# Side-chain replacements in a minibinder directed at MqsR

The target, the bacterial mRNA interferase MqsR: MDSSKPTYDLANIKKLLCDSSSCHITKTAHIGAAELGYMDQEAIIDAIEEIQEEDFYKSMPSTKKKRLFQDVYHLSHDGNELYIKLQLSVNSKKVVIIQFKEK

The starting design, a helical minibinder of 75 residues: SRRNRKKIQEAARHYARRGLPVEIIAEVYQEAKNRYTSYEDILAYFKAVIFEKAQQQGFDADRLEAELEEALARV

Backbone model:
């Protein structure tokens, strides 16, 4: 069941993204990002840093792991309408960018 | 510079939307980043090589480049 409240604190997400070793971008997210001109991790993180709390869309359960939720944001950035799905790793030490694509 | 980074983003998006395989675009970008450190040089290399790849794939590369330069003037 989807939630109307974020699972992860956005300020904490952004704090972790200051350290590139605390970010994992899936192959699916890289492909979707590249289609929109975000050619590397630096470009993807730059866009995520512009997310505001008001951009939150929904929090949805992971199909792979029990009790893990993924937060979805919608962001207008550089002429793109972005759908960004992210979570924390199980130990909460990394941000995982699951999807980064056109909304 | 930030403007040149944004021009690279626009160029990549431009070709991807017109059907150039994203794998080709990503490879050209990676080679540009491997060869150059300034975004001015990366952009110049990226534009030149992408044009050649578009020709090789059978696109109307001259038209695509003209449309791209018009878009980049607004970046």
């Amino acid at each position: 069941m989807d939630s109307s409240k974020p699972t992860y604190d956005l300020a904490n997400i952004k704090k972790l993204l200051c350290d590139s070793s605390s970010c994992h971008i899936t192959k699916t997210a890289h492909i979707g990002a590249a289609e929109l001109g975000y050619m590397d991790q630096e470009a993807i993180i730059d866009a995520i840093e512009e997310i505001q709390e008001e951009d939150f869309y929904k929090s949805m359960p992971s199909t792979k792991k029990k009790r893990l939720f993924q937060d979805v944001y919608h962001l207008s950035h550089d002429g793109n309408e972005l759908y960004i799905k992210l979570q924390l790793s199980v130990n909460s030490k990394k941000v995982v960018i699951i999807q980064f694509k056109e909304k | 510079s930030r403007r040149n980074r944004k021009k690279i983003q626009e160029a990549a998006r431009h070709y991807a939307r017109r059907g150039l395989p994203v794998e080709i675009i990503a490879e050209v970008y990676q080679e540009a980043k491997n060869r150059y450190t300034s975004y001015e040089d990366i952009l110049a290399y990226f534009k030149a090589v992408i044009f050649e790849k578009a020709q090789q794939q059978g696109f109307d590369a001259d038209r695509l480049e003209a449309e791209l330069e018009e878009a980049l003037a607004r970046v």

The site on MqsR ran from helical Ala34, Glu35 and Leu36, through a loop spanning Gly37, Tyr38, Met39 and Asp40, to helical Glu42, Ala43, Asp46 and Glu49. His77, Asp78 and Asn80 lay alongside, giving a largely acidic surface with some nonpolar patches.

All structures were modelled, so every effect on binding described here is a prediction, not a measurement. Each variant was built from the working design, the best so far, and was discarded unless it improved on it. All replacements were in the binder.

## Arg5Leu and Ile25Met

Arg5, in the binder's first helix, formed salt bridges with target Glu42 and Asp46; Ile25, in the second, grazed target Met39. The variant was a poorer predicted binder. Leu5 held no steady contact, and Met25 remained peripheral. Binder Lys33 gained salt bridges to target Asp40 and Glu42, but these apparently could not offset the loss of arginine.

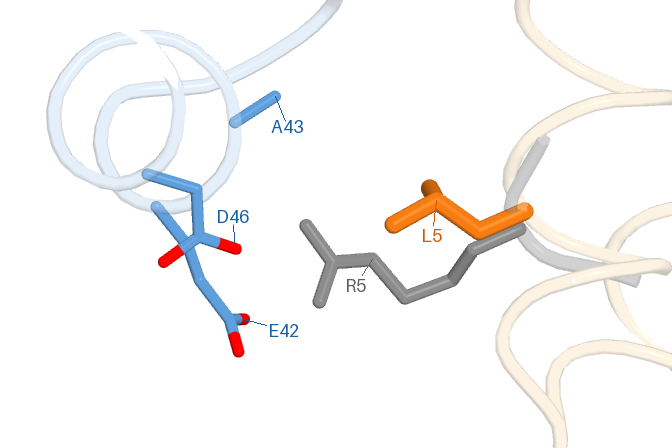
Arg5Leu beside target Glu42, Ala43 and Asp46, with the old side chain gray, the new one orange and target residues blue. Each close-up shows one of several predicted models, with close polar atoms joined by dashes; the text counts only contacts that most of the models share.

## Gln9Asn and Ala12Met

In the first helix, Gln9 rested against target Gly37 and Ala12 against target Met39. Replacing both gave a better predicted binder, which became the working design.

The pose shifted, placing Asn9 against target Ala43, while Met12 lay on Met39. Binder Arg13 left target Leu36 and Asn80 for Gly37 and Tyr38. Near target Asp78, binder Lys6 lost its salt bridge and binder Glu10 brought a like charge close. Methionine may have covered Met39 more fully than alanine, although neither replacement was tested alone.

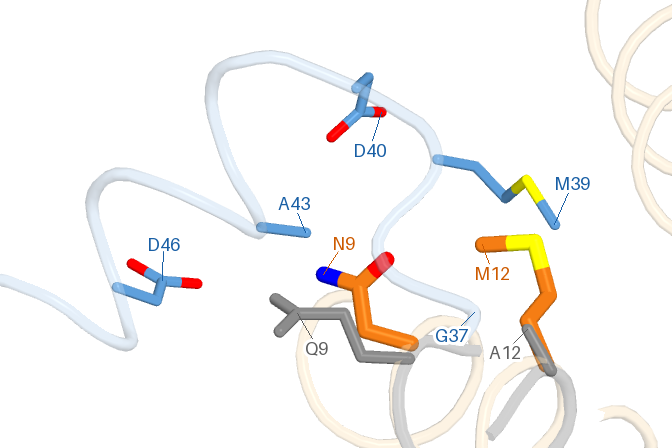
Gln9Asn and Ala12Met near target Gly37, Met39 and Ala43, with the old binder laid onto the new pose.

## Arg17Gln and Tyr39Phe

Arg17, in the first helix, hydrogen-bonded to the backbone of target Asp78, and Tyr39, in the third, to target Glu42. This pair made a far poorer predicted binder, with no reliable placement on MqsR. Losing either the arginine's charge and reach or the tyrosine's hydroxyl could have been responsible.

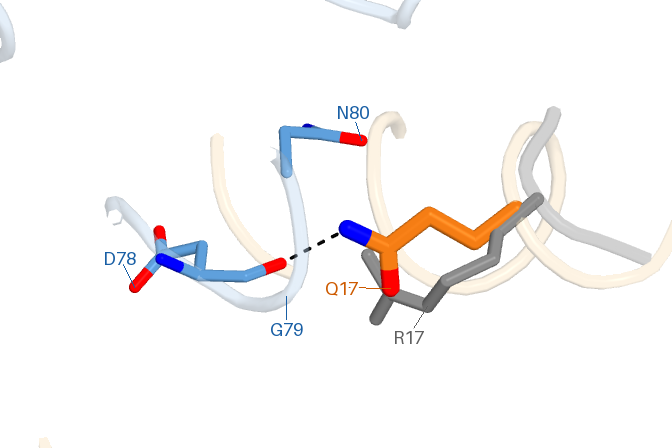
Arg17Gln beside target Asp78, Gly79 and Asn80.

## Arg5Phe and Lys33Ala

Arg5 now lay against target Glu42 and paired with Asp46, whereas second-helix Lys33 had no steady partner. The result was a much poorer predicted binder whose pose was uncertain. Phenylalanine cannot form a salt bridge, and removing two positive charges probably weakened attraction to the acidic site.

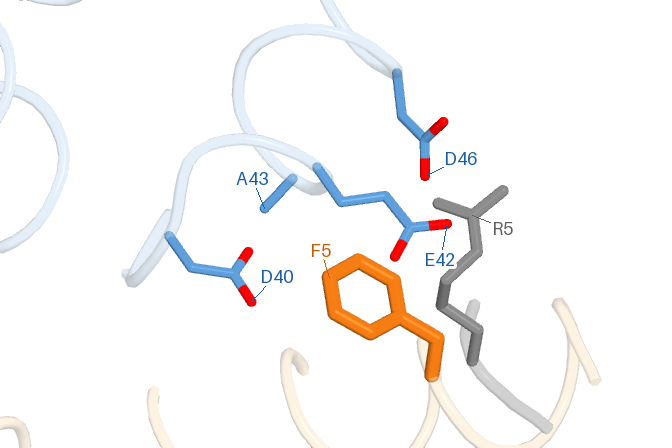
Arg5Phe near target Asp40, Glu42 and Asp46.

## Met12Trp and Val22Phe

Met12 contacted target Met39, and second-helix Val22 contacted target Glu35. With aromatic residues at both positions, the design was a far poorer predicted binder. No dependable pose emerged, perhaps because one or both rigid rings crowded the interface.

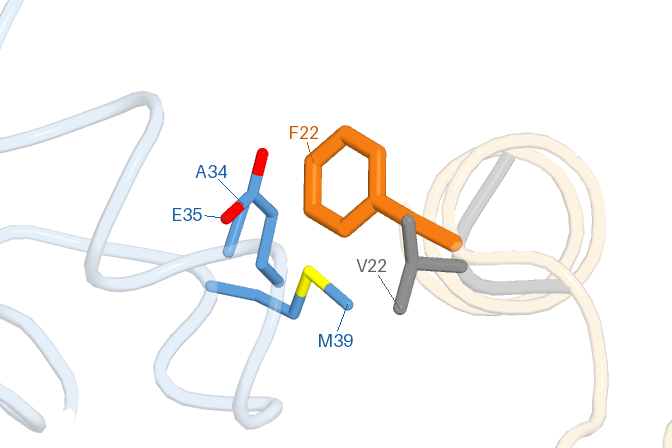
Val22Phe near target Ala34, Glu35 and Met39, with the variant laid onto the earlier pose.

## Asn9Gln and Tyr45Phe

Asn9 sat against target Ala43; third-helix Tyr45 made no lasting target contact. A much poorer predicted binder resulted, and it could not be placed with confidence. Glutamine had been accommodated in the starting design but may have been too long for the shifted pose. An indirect effect of Phe45 was also possible.

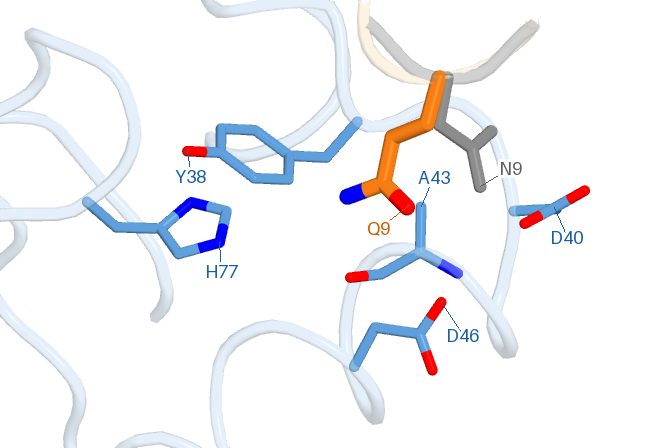
Asn9Gln near target Tyr38, Ala43 and Asp46, with the variant laid onto the earlier pose.

## Arg5Trp and Arg13Asn

Arg5 paired with target Asp46, while Arg13, further along the same helix, lay across target Gly37 and Tyr38 and paired with Asp78. The variant proved a far poorer predicted binder, lacking a credible pose. Neither new residue was charged, so the loss of those salt bridges was the likely cause.

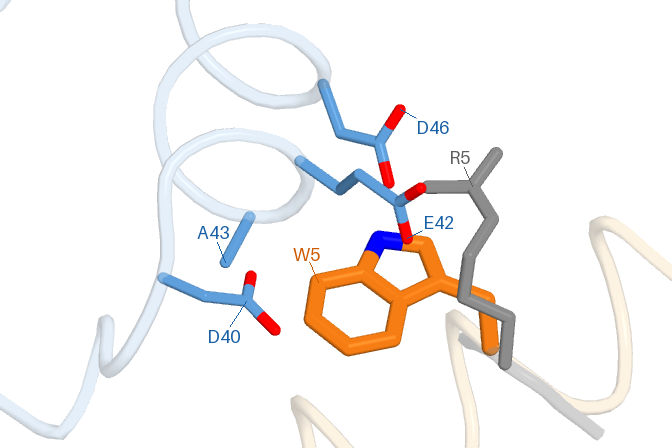
Arg5Trp near target Glu42 and Asp46, with the variant laid onto the earlier pose.

## Met12Ile and Asn34Asp

Met12 lay on target Met39, and the binder's second-helix Asn34 had no steady contact. These replacements yielded a poorer predicted binder. Ile12 touched target Gly37 and Met39, but binder Asn9 lost target Ala43, and Asp34 found no partner. The branched isoleucine may have disturbed the fit, or the added negative charge may have been repelled.

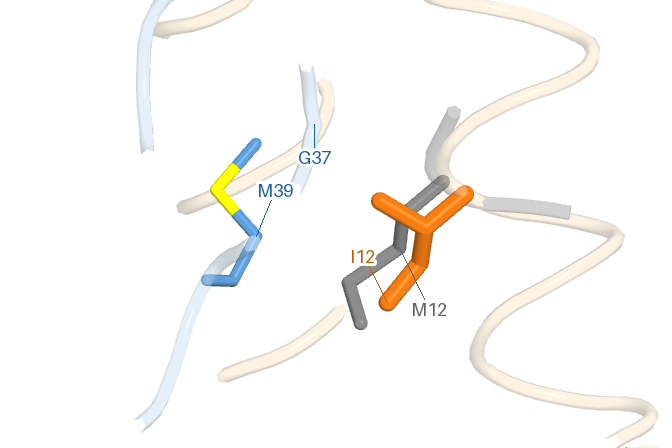
Met12Ile beside target Gly37 and Met39.

## Arg5Asn and Arg17Asn

Arg5 engaged target Glu42 and Asp46, and Arg17 the backbone of target Asp78. The double asparagine variant was a much poorer predicted binder with no settled orientation. Short, neutral amides presumably lacked the reach and charge to hold either end of the first helix.

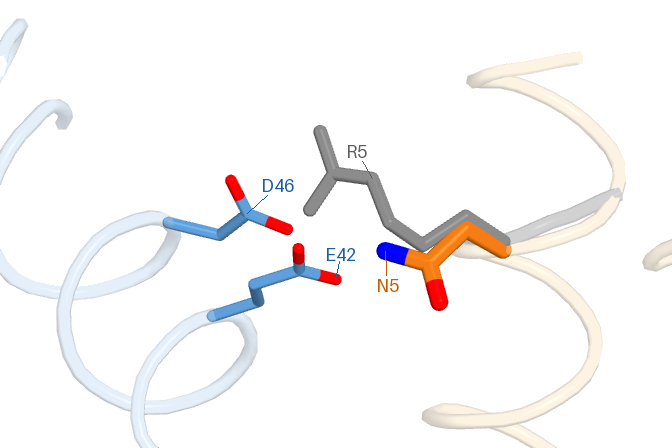
Arg5Asn near target Glu42 and Asp46, with the variant laid onto the earlier pose.

## Arg5Lys and Arg17Pro

The same arginines, contacting target Asp46 and Asp78 respectively, became lysine and proline. This gave a far poorer predicted binder, and the model offered no trustworthy pose. Proline could have distorted the helix while removing a hydrogen bond, so lysine's suitability at position 5 remained unresolved.

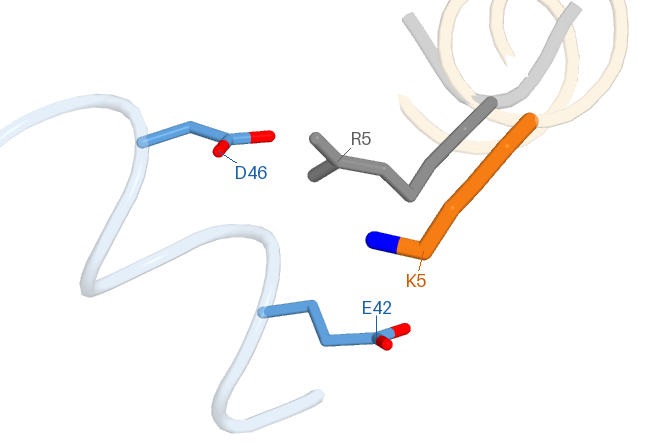
Arg5Lys beside target Glu42 and Asp46.

## Arg13Lys and Lys33Arg

Arg13 spanned target Gly37, Tyr38 and Asp78, while Lys33 had no steady partner. Although the exchange preserved net charge, it produced a far poorer predicted binder of uncertain placement. Arginine's flat guanidinium group may have packed and hydrogen-bonded at position 13 in ways lysine could not, though Arg33 may have contributed to the decline.

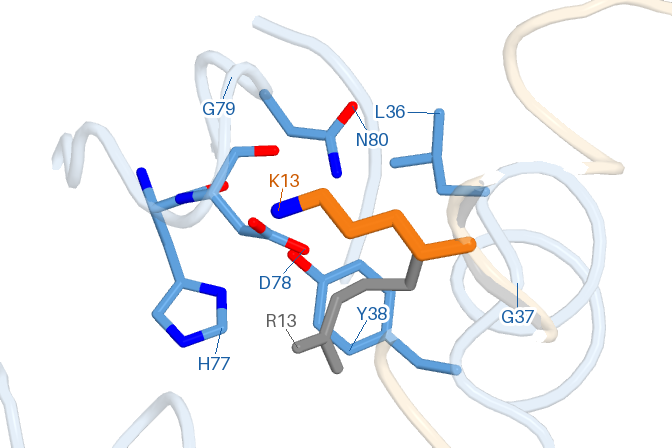
Arg13Lys near target Gly37, Tyr38 and Asp78, with the variant laid onto the earlier pose.

## Arg17Ala and Ala26Pro

Arg17 bonded to the backbone of target Asp78, and second-helix Ala26 touched target Met39. The outcome was a much poorer predicted binder without a reliable pose. Alanine could not supply the side-chain hydrogen bond, and proline may have kinked the second helix.

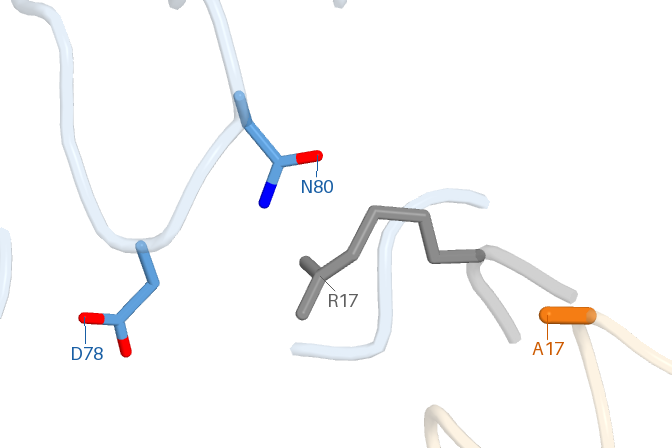
Arg17Ala beside target Asp78 and Asn80.

## Arg17Tyr and Ala26Arg

These replacements also altered the contacts of Arg17 with target Asp78 and of Ala26 with target Met39. The variant emerged as a far poorer predicted binder, its position on MqsR unresolved. Tyrosine probably substituted badly for arginine beside an acid, and Arg26 may have placed charge against a nonpolar side chain.

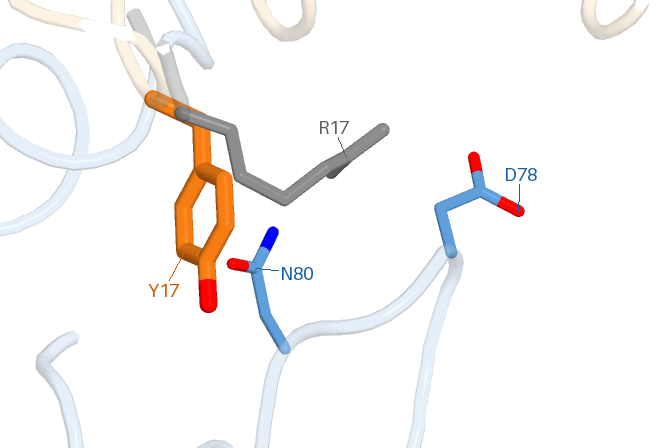
Arg17Tyr beside target Asp78 and Asn80.

## Asn9Trp and Ala16Met

Asn9 contacted target Ala43, while first-helix Ala16 only brushed target Glu35, Leu36 and Gly37. Enlarging both made a much poorer predicted binder that could not be confidently positioned. The extra bulk may have held the helix away from the target.

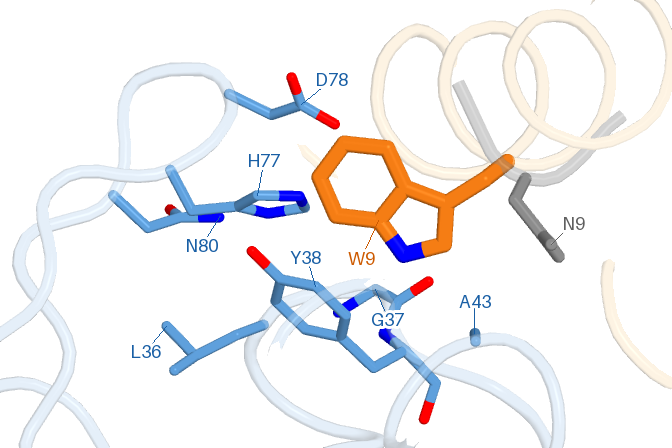
Asn9Trp near target Gly37, Tyr38 and Ala43.

## Glu10Lys and Ala26Gln

First-helix Glu10 sat close to the like-charged target Asp78, and Ala26 rested on target Met39. The variant was a far better predicted binder and became the working design.

Lys10 formed a salt bridge with Asp78, while Gln26 maintained the contact with Met39. Converting repulsion into attraction was the most plausible explanation, although the contribution of glutamine was not separated from it.

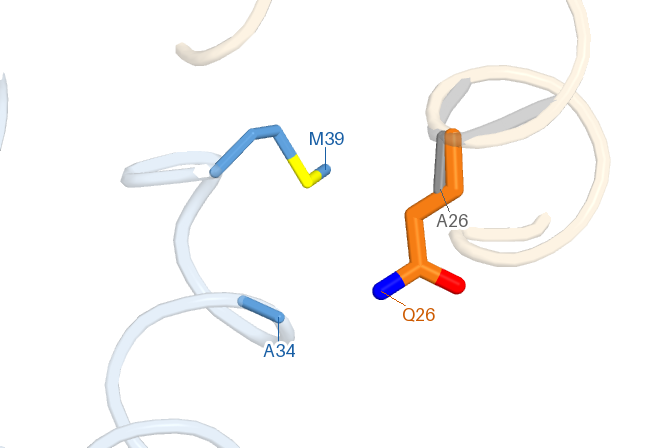
Ala26Gln beside target Ala34 and Met39.

## Ile25Met and Glu31Ile

In the second helix, Ile25 now packed against target Met39, whereas Glu31 had no steady target contact. Changing them gave a far poorer predicted binder. Met25 still touched Met39, and Ile31 remained unpartnered. Binder Tyr29 lost Met39, but binder Val22 gained it, and binder Arg2 and Arg5 gained salt bridges to target Glu49 and Glu42, respectively. These contacts did not explain so large a decline.

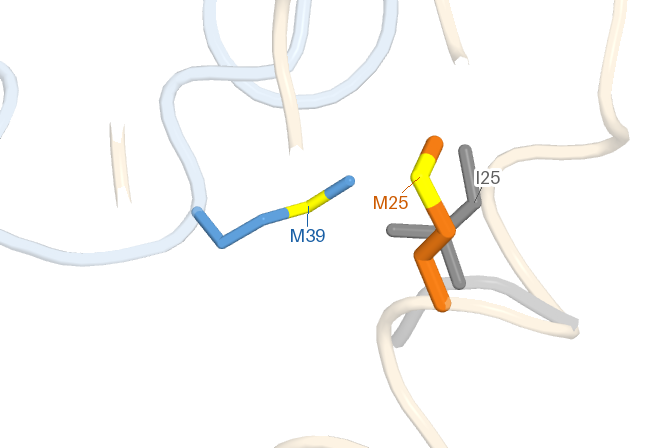
Ile25Met beside target Met39.

## Ala16Gln and Tyr39Lys

Ala16 rested on target Leu36, and binder Tyr39 hydrogen-bonded to target Glu42. A much poorer predicted binder followed. Yet Gln16 bonded to the backbone of target Glu35 and touched Leu36 and Gly37, Lys39 paired with Glu42, and binder Val22 reached target Met39. The contacts gave no clear reason; crowding at position 16 or loss of the aromatic ring may have outweighed them.

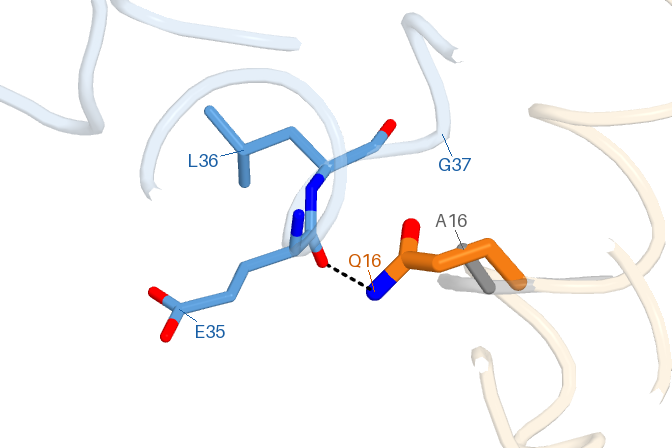
Ala16Gln beside target Glu35, Leu36 and Gly37.

## Arg5Leu and Val28Ile

Arg5 lay against target Glu42 and paired with Asp46; second-helix Val28 made no steady target contact. This variant was a far poorer predicted binder. Leu5 still touched Glu42 but could not pair with Asp46, and binder Tyr39 lost its hydrogen bond to Glu42. Ile28 gained no partner, so the missing polar interactions were the likelier cause.

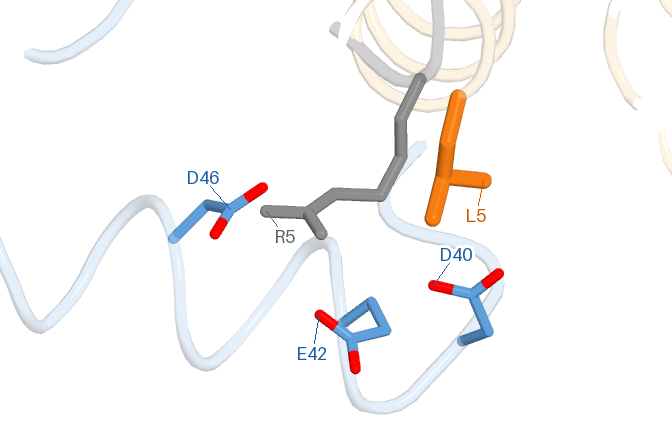
Arg5Leu near target Asp40, Glu42 and Asp46.

## The resulting design and the preferences of MqsR

The best design overall carried Gln9Asn, Glu10Lys, Ala12Met and Ala26Gln: SRRNRKKINKAMRHYARRGLPVEIIQEVYQEAKNRYTSYEDILAYFKAVIFEKAQQQGFDADRLEAELEEALARV

It was a far better predicted binder than the starting design, and its interface was modelled with confidence.

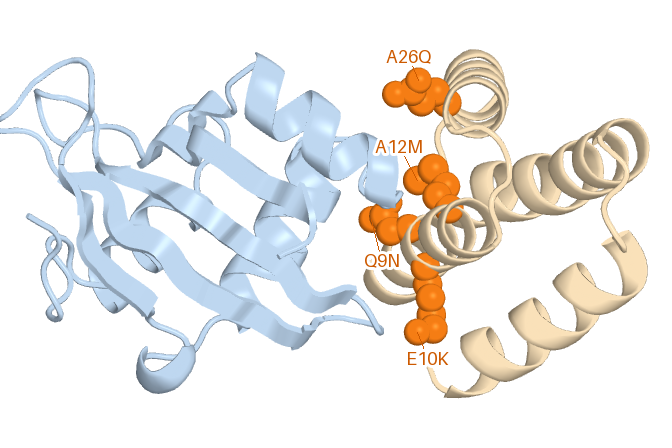
The final complex, with the target pale blue, the binder pale orange and side chains differing from the start as orange spheres.

Because replacements came in pairs, preferences at single positions remain inferences. The predictions favored positive charge along the binder's first helix: Arg5 facing target Asp46, and Lys10, Arg13 and Arg17 forming salt bridges with target Asp78. Every variant that replaced one of these arginines fared worse, even with lysine.

They also favored enclosing target Met39 with binder Met12, Ile25, Gln26 and Tyr29. Compact binder residues suited the neighboring contacts, with Asn9 on target Ala43, Ala16 on Leu36, and Val22 on Ala34 and Glu35. The hydroxyls of binder Tyr29 and Tyr39 supplied hydrogen bonds to target Asp40 and Glu42.

On this evidence, the predictions favor avoiding negative charge near target Asp78, added bulk at binder positions 9, 16 and 22, a ring or early branch at position 12, and proline within the contacting helices.